The site on catabolite repression HPr poses a mixed chemical problem. A binder must cover greasy helical surface while also satisfying the polar side chains, charges and exposed backbone beside it. Here the binder is a nanobody, mutated in successive designs, each compared with the best so far, the parent. All structures and effects come from a prediction model, and real binding may differ.

Target: MISREMEIKIPSGLDPSTIALFIQIASQYDSSVYVEVKNKKVNAKSIMGMMTLGVPAGGKINVIAKGDDETKAIEHIGKYLNNDLAH

Starting nanobody: QVQLQESGGGLVQAGGSLRLSCAASRSLDDFVLVNWYRQPPGMQRELVATIIVFGVTNYADSVKGRFTISRDRARNTVYLQMNSLKPEDTGVYYCNAELDTPDADAKNKYWGQGTQVTVSS

Modelled complex:
């Protein structure tokens, strides 16, 4: 299990389009993935869960991955949130 | 509780077109996303295209501009329109769908049986 704090460097923050692509990235991995912000912890692969977060650009989230491909999941999500991937 | 049925594969000459279909046994609105994967001969399965909630689409670089993923909610069917086909596009194409669930540990992924696409030169 890996946990990593990540900053949202995507200019729109976690808006619906950004969340959709986040879920697509997380869904490529078999690992369980959670996003934690303050007192909320949600399934990173769930649209209903992720839409509750409302994190602006510059906000920080904790990403938790557990599984055989957990390291790859965390690295891919990190690149996405760091705005290193195309939108 | 989810069945996915691919169809529309076949043999086509390079430069030709095919449209693949993935019929789902339940409402497409129950899924957070639907993927098309392909497995070229002797290679690992690779992601080709995704249609995500709200209609957001994403494509592998190798197919951008040539392939279009779409859906028909009335028919519970997701399509992959493949244009300007190349021999490198040859492989088994799989439909994959994911149900929305609050439990990250619950299995929510479903796969079709695959459909063969062969592009001759």
């Amino acid at each position: 299990m890996i946990s990593r704090e990540m900053e949202i460097k995507i200019p729109s923050g976690l808006d619906p389009s950004t969340i959709a692509l986040f879920i697509q990235i997380a869904s490529q991995y078999d690992s369980s993935v959670y996003v934690e912000v303050k007192n909320k912890k949600v399934n990173a692969k769930s649209i209903m869960g992720m839409m509750t977060l409302g994190v602006p650009a510059g906000g920080k989230i904790n990403v938790i991955a557990k599984g055989d491909d957990e390291t790859k999941a965390i690295e891919h999500i990190g690149k996405y949130l760091n705005n290193d991937l195309a939108h | 509780q989810v069945q996915l049925q691919e169809s529309g594969g076949g043999l086509v000459q390079a430069g030709g077109s095919l449209r693949l279909s993935c019929a789902a046994s339940r409402s497409l609105d129950d899924f957070v996303l639907v993927n098309w994967y392909r497995q070229p001969p002797g290679m690992q399965r690779e992601l080709v295209a995704t249609i995500i909630v709200f209609g957001v689409t994403n494509y592998a670089d190798s197919v951008k501009g040539r392939f279009t993923i779409s859906r028909d909610r009335a028919r519970n069917t997701v399509y992959l329109q493949m244009n300007s086909l190349k021999p490198e596009d040859t492989g088994v194409y799989y439909c994959n769908a994911e149900l929305d669930t609050p439990d990250a540990d619950a299995k929510n992924k479903y796969w079709g049986q695959g459909t063969q696409v062969t592009v001759s030169s």

Residues are numbered sequentially along each chain, not by an antibody scheme. Mutations are always in the binder.

## Design 1: D100K

In CDR3, Asp100 hydrogen-bonds to the target's Ser46 and the backbone of Ile47 and Met48. Basically, D100K pushes predicted binding downward. No reliable pose emerges. These target residues mark the start of a helix, where exposed backbone NH groups probably welcome a carboxylate and disfavor a cation.

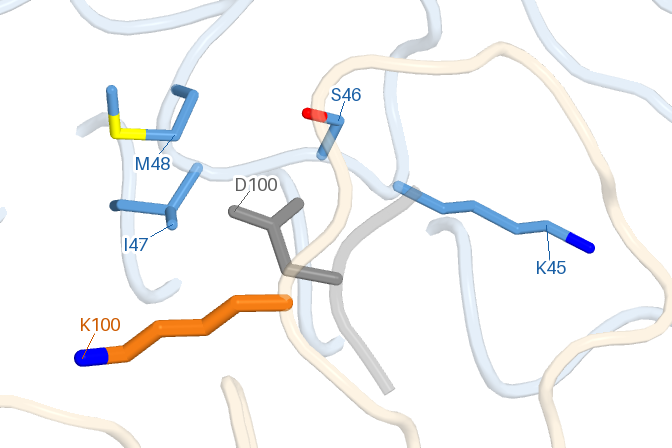
D100K near target Ser46, Ile47 and Met48, with the old side chain gray, the new one orange and target residues blue. Here and below, any dashes link polar atoms that lie close in one sampled model; some don't hold up in repeat predictions, and the text doesn't count them.

## Design 2: L33I and E98D

Leu33 in CDR1 rests against the target's Gln24, and Glu98 in CDR3 hydrogen-bonds to its Ser27. When introduced together, these mutations have essentially no effect on predicted binding. Ile33 also reaches target Ile23, while the shorter Asp98 only grazes Ser27. Gains and losses may cancel, and the parent stays.

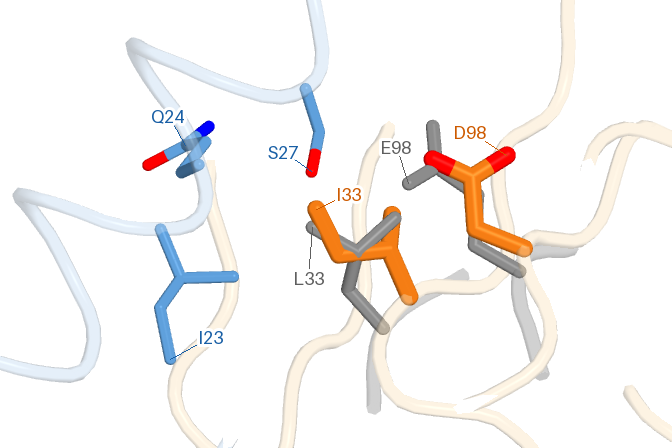
L33I and E98D with target Ile23, Gln24 and Ser27.

## Design 3: D100E

Asp100 sits against the target's Ser46 and Ile47, hydrogen-bonding at the start of that helix. With D100E, the binder is predicted to grip the target far better. Glu100 keeps those hydrogen bonds and now lies against Ser46 and Met48, although binder Glu98 loses its bond to target Ser27. The extra methylene probably lets the carboxylate settle more comfortably. This becomes the parent.

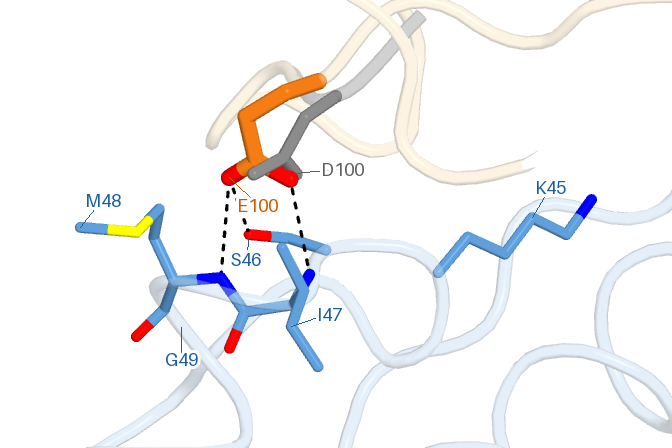
D100E beside target Lys45 through Gly49.

## Design 4: T101V

Thr101 in CDR3 hydrogen-bonds through its backbone to the target's Asn43. T101V pushes computed binding downward. That bond survives, so the contacts do not explain the loss. Valine replaces a hydroxyl with a methyl, and this position may prefer a polar group.

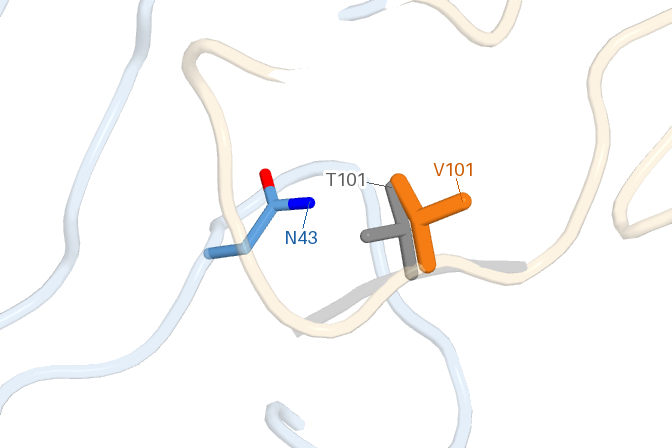
T101V beside target Asn43.

## Design 5: V32L

Val32 in CDR1 nestles against the target's Ile23 and Ile47. In the model, V32L greatly impairs binding. Leu32 keeps both contacts and adds target Lys45. More contact need not mean better fit: the larger side chain probably crowds a space that suits valine.

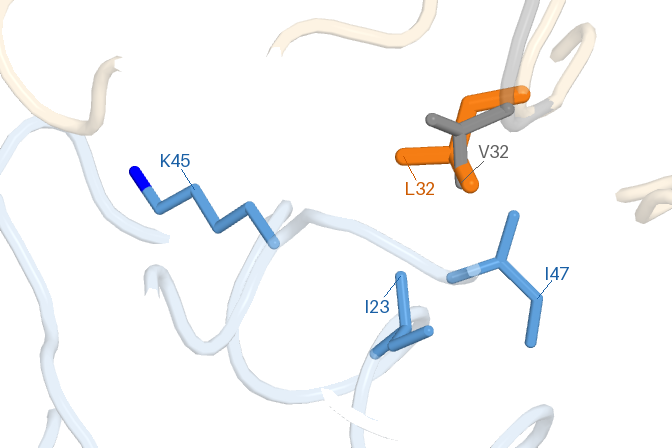
V32L with target Ile23, Lys45 and Ile47.

## Design 6: D105Y

Asp105 in CDR3 hydrogen-bonds to the target's Ser32 and Tyr34. With D105Y, the binder is expected to hold the target less well. Tyr105 leans on Tyr34 but makes neither bond, and ring contact seems a poor trade for them.

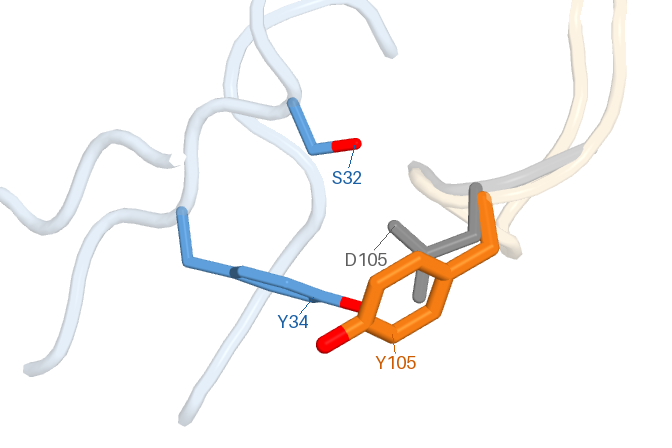
D105Y with target Ser32 and Tyr34.

## Design 7: K109V

Lys109 in CDR3 forms a salt bridge with the target's Asp30 and hydrogen-bonds to the backbone of Ser27 and Tyr29, though it lies near the like-charged Lys45. K109V lowers predicted binding. Val109 finds no lasting contact, so lysine's reach and polar bonds apparently outweigh any repulsion.

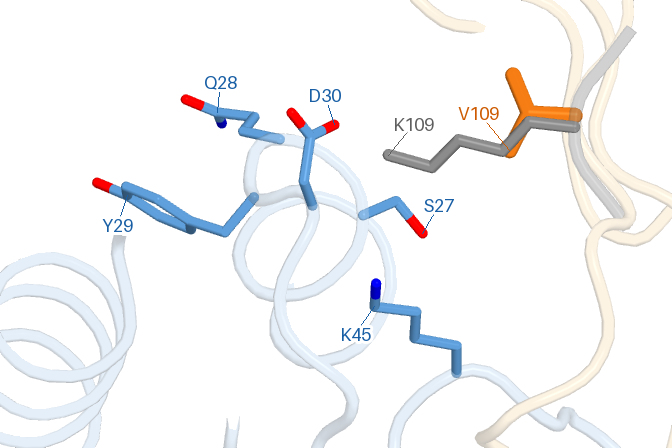
K109V near target Ser27 through Asp30, and Lys45.

## Design 8: I52F

Ile52 in CDR2 touches the target's Ala20. When introduced into this parent, I52F leaves modelled binding about the same. Phe52 still meets Ala20, and the surroundings adjust: binder Thr50 gains a hydrogen bond to target Gln24, while binder Phe54 and Val56 lose contacts. The ring seems tolerated without benefit and is not kept.

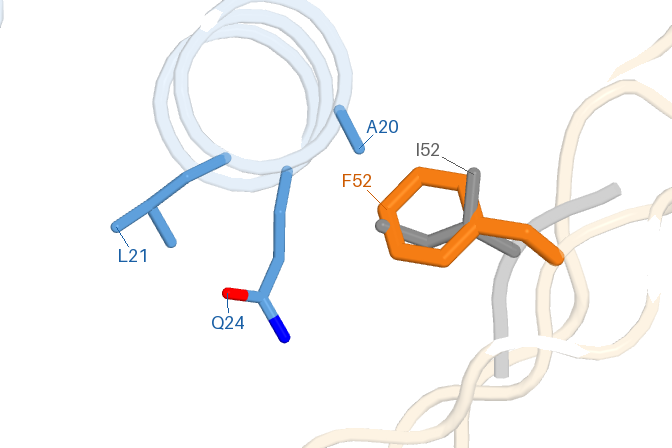
I52F with target Ala20, Leu21 and Gln24.

## Design 9: T50A

Thr50 in CDR2 lies against the target's Gln24. With T50A, the binder is predicted to grip better. Ala50 still touches Gln24, which gains a hydrogen bond from binder Asn35. The binder's Ile52 and Val56 also reach target Leu21 and Ser17, respectively, although its Leu47 leaves target Gln28. Removing bulk probably lets the helix seat more closely. This becomes the parent.

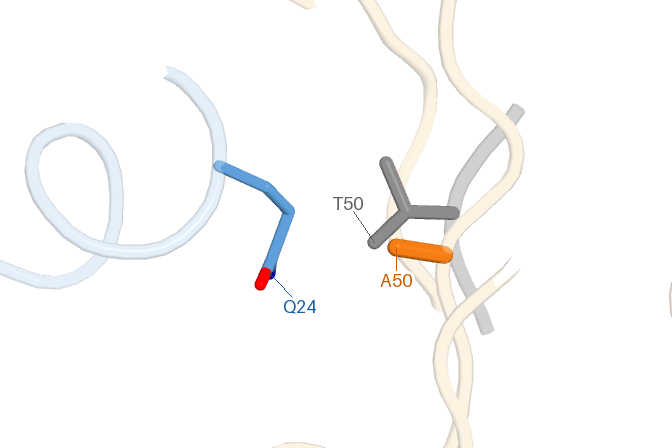
T50A beside target Gln24.

## Design 10: V56S

Val56 in CDR2 covers the target's Ser17 and Ala20. Basically, V56S pushes predicted binding sharply downward. Ser56 scarcely reaches Ala20, and binder Asn35, Ala50 and Ile52 all lose contacts. Valine's nonpolar branches appear to steady this whole patch.

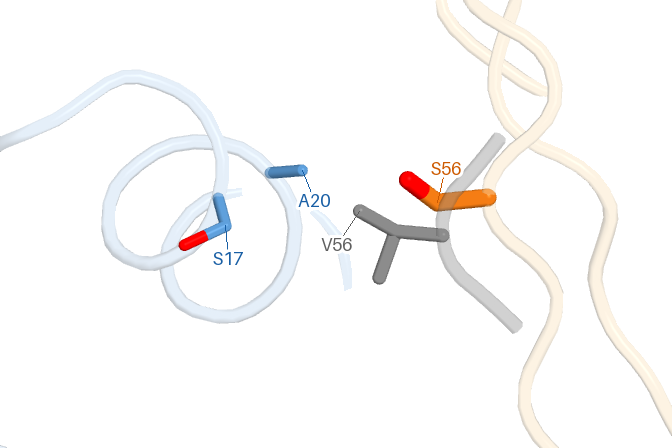
V56S with target Ser17 and Ala20.

## Design 11: I52F with Ala50

In the current parent, Ile52 contacts the target's Ala20, Leu21 and Gln24. Introduced here, I52F severely impairs computed binding. Phe52 exchanges Leu21 for Ile23, and binder Asn35 loses its bond to Gln24. The same mutation was neutral beside Thr50, which suggests that the fit around Ala50 leaves no room for a ring.

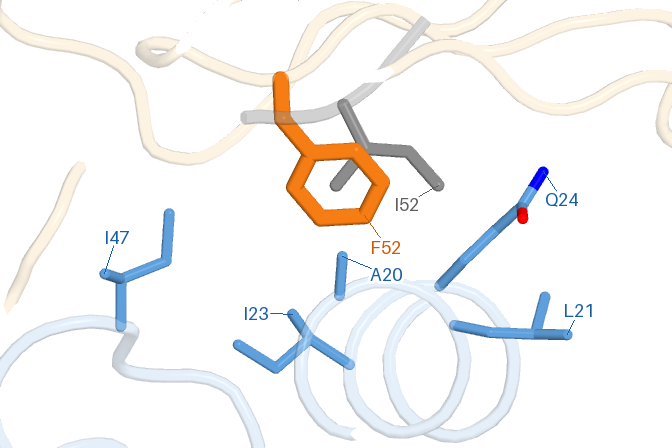
I52F among target Ala20, Leu21, Ile23, Gln24 and Ile47.

## Design 12: E100F

Glu100 hydrogen-bonds to the target's Ser46 and the backbone of Ile47 and Met48. With E100F, the predicted grip is far worse. The model cannot place the binder with confidence. Phenylalanine offers no hydrogen-bond acceptor, which likely leaves the start of the helix unsatisfied.

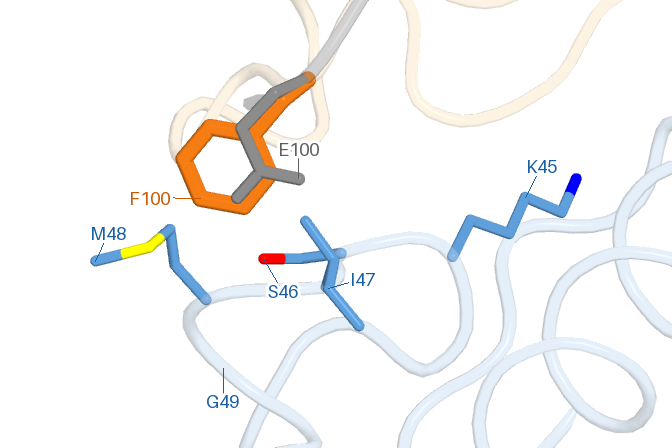
E100F laid onto the parent's pose, near target Lys45 through Gly49.

## Design 13: A104N

Ala104 in CDR3 touches the target's Tyr34 and Asn43, and its backbone bonds to Ser32. A104N pushes expected binding downward. Asn104 hydrogen-bonds to Asn43 and the backbone of target Val33, but the Ser32 bond goes, as do both bonds from binder Asp105. The larger residue probably displaces the loop.

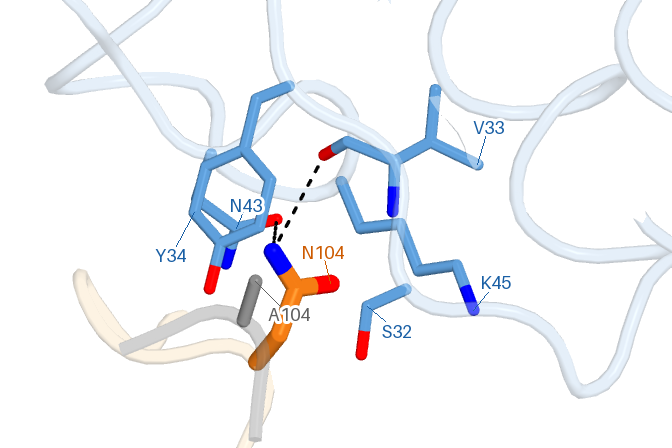
A104N with target Ser32, Val33, Tyr34, Asn43 and Lys45.

## Design 14: L33T and T101S

Leu33 contacts the target's Ile23, Gln24 and Ser27, while the backbone of Thr101 bonds to its Asn43. Together, these mutations improve predicted binding. Thr33 touches only Gln24, and Ser101 keeps the backbone bond. Binder Glu98 regains its bond to target Ser27 and binder Val53 reaches target Ala20, while the salt bridge to target Asp30 disappears. Smaller side chains may ease the fit, but neither mutation can be credited alone. Both enter the parent.

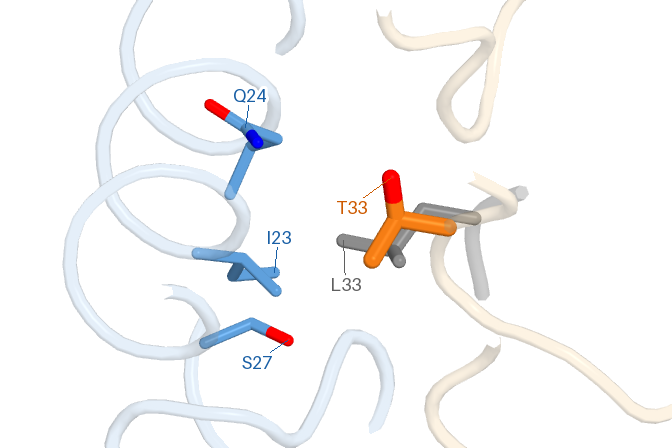
L33T with target Ile23, Gln24 and Ser27.

## Design 15: F54Y and E98R

Phe54 in CDR2 lies against the target's Pro16, Ile47 and Met51. Glu98 bonds to target Ser27 and touches Lys45. With both mutations, the binder grips worse in the model. Tyr54 retains only Pro16, and Arg98 still bonds to Ser27 but brings a positive charge near Lys45. A hydroxyl in a greasy patch, charge repulsion or both could be responsible.

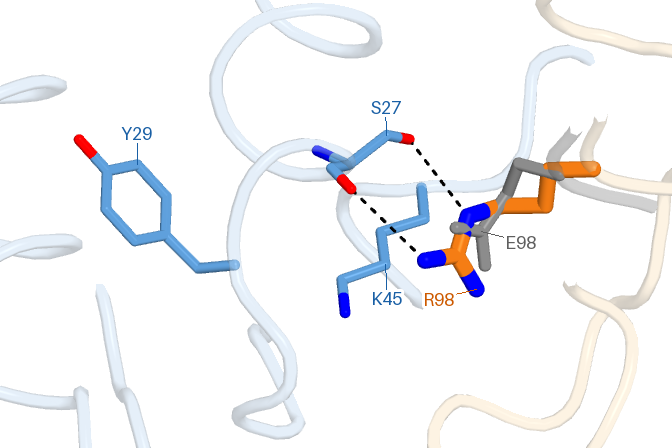
E98R with target Ser27, Tyr29 and Lys45.

## Design 16: I52L

Ile52 spans the target's Ala20, Leu21 and Gln24. I52L moves predicted binding downward. Leu52 misses Leu21, and binder Thr33 loses touch with Gln24. As the two isomers have the same size, shape is the likely cause.

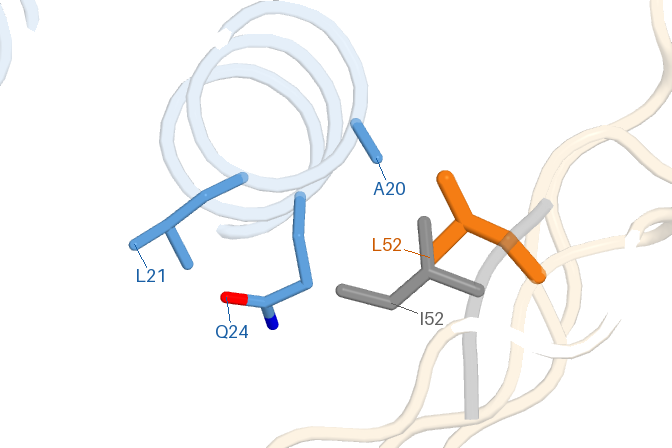
I52L with target Ala20, Leu21 and Gln24.

## Design 17: D103N and A104E

Asp103 in CDR3 only brushes the target's Asn43, while Ala104 touches Tyr34 and Asn43 and bonds to Ser32 through its backbone. When introduced together, these mutations greatly impair modelled binding. Asn103 remains peripheral. Glu104 bonds to Ser32 and Tyr34, but binder Glu100 loses its bond to target Ser46 and its contact with Met48. Bulk at 104 may again shift the loop, though D103N could contribute.

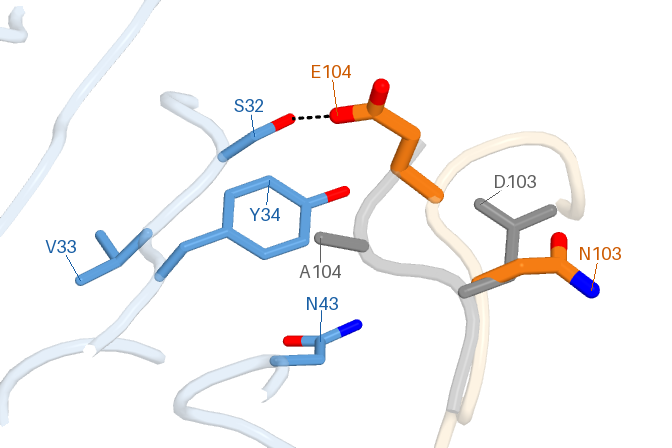
A104E and D103N with target Ser32, Val33, Tyr34 and Asn43.

## Design 18: E100H and P102A

Glu100 caps the target helix that follows Ser46, and Pro102 in CDR3 hardly meets target Asn43. With this pair, the expected grip is far worse. No dependable pose is found. Losing the carboxylate is a plausible cause, but removing proline may also loosen the loop.

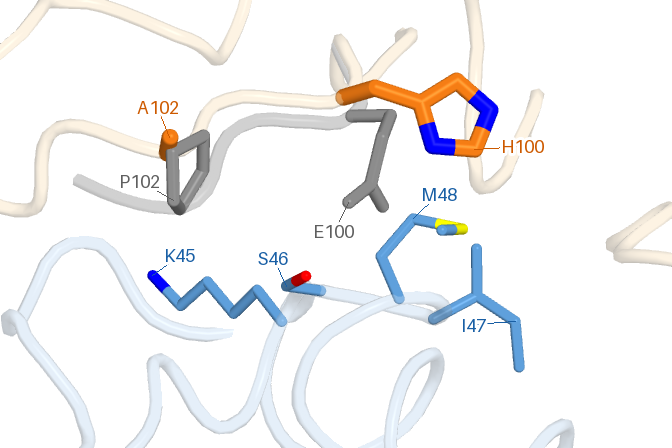
E100H and P102A laid onto the parent's pose, near target Lys45 through Met48.

## Design 19: E100T

Glu100 accepts hydrogen bonds from the target's Ser46 and the backbone of Ile47 and Met48. Basically, E100T pushes predicted binding far downward. The pose is again uncertain. Threonine can hydrogen-bond, but probably lacks the reach and charge needed here.

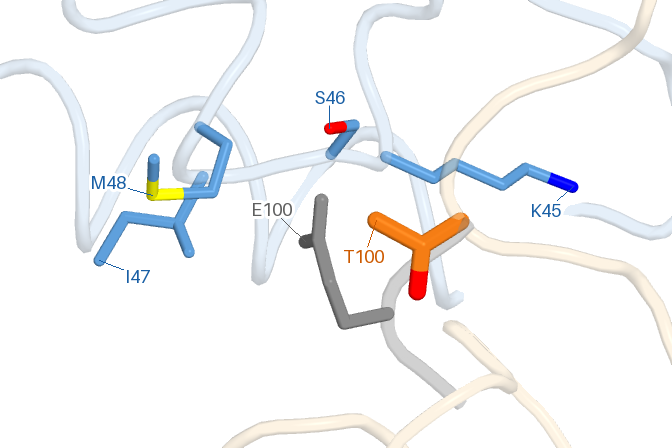
E100T near target Lys45 through Met48.

## What the target wants

The best design is number 14, which carries L33T, T50A, D100E and T101S. It is predicted to bind far better than the starting nanobody, with a confidently modelled interface.

Final sequence: QVQLQESGGGLVQAGGSLRLSCAASRSLDDFVTVNWYRQPPGMQRELVAAIIVFGVTNYADSVKGRFTISRDRARNTVYLQMNSLKPEDTGVYYCNAELESPDADAKNKYWGQGTQVTVSS

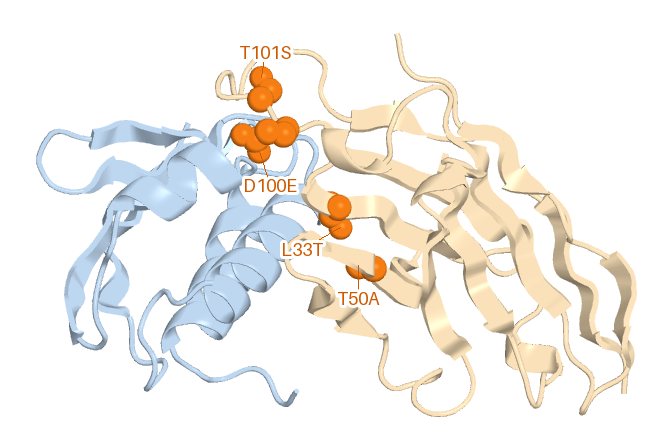
The final complex, with the target pale blue, the binder pale orange and side chains that differ from the start as orange spheres.

Above all, the predictions favor a carboxylate at binder position 100, facing the target's Ser46 and the backbone of Ile47 and Met48. Glutamate does much better than aspartate, and every design without an acid there loses its reliable pose.

Across the target's helical face, they favor closely fitted nonpolar side chains from the binder's Val32, Ile52, Phe54 and Val56, with a small alanine at 50 beside target Gln24. Thr33 and Ser101 are favored as a pair. At the polar edge, the binder does best keeping Ala104 small, Asp105 bonded to target Ser32 and Tyr34, and Lys109 reaching the backbone of target Ser27.

The predictions argue against extra bulk at binder positions 32 and 104, leucine or phenylalanine at 52 once Ala50 is present, serine at 56, valine at 101 and, less certainly, a positive charge at 98 near target Lys45.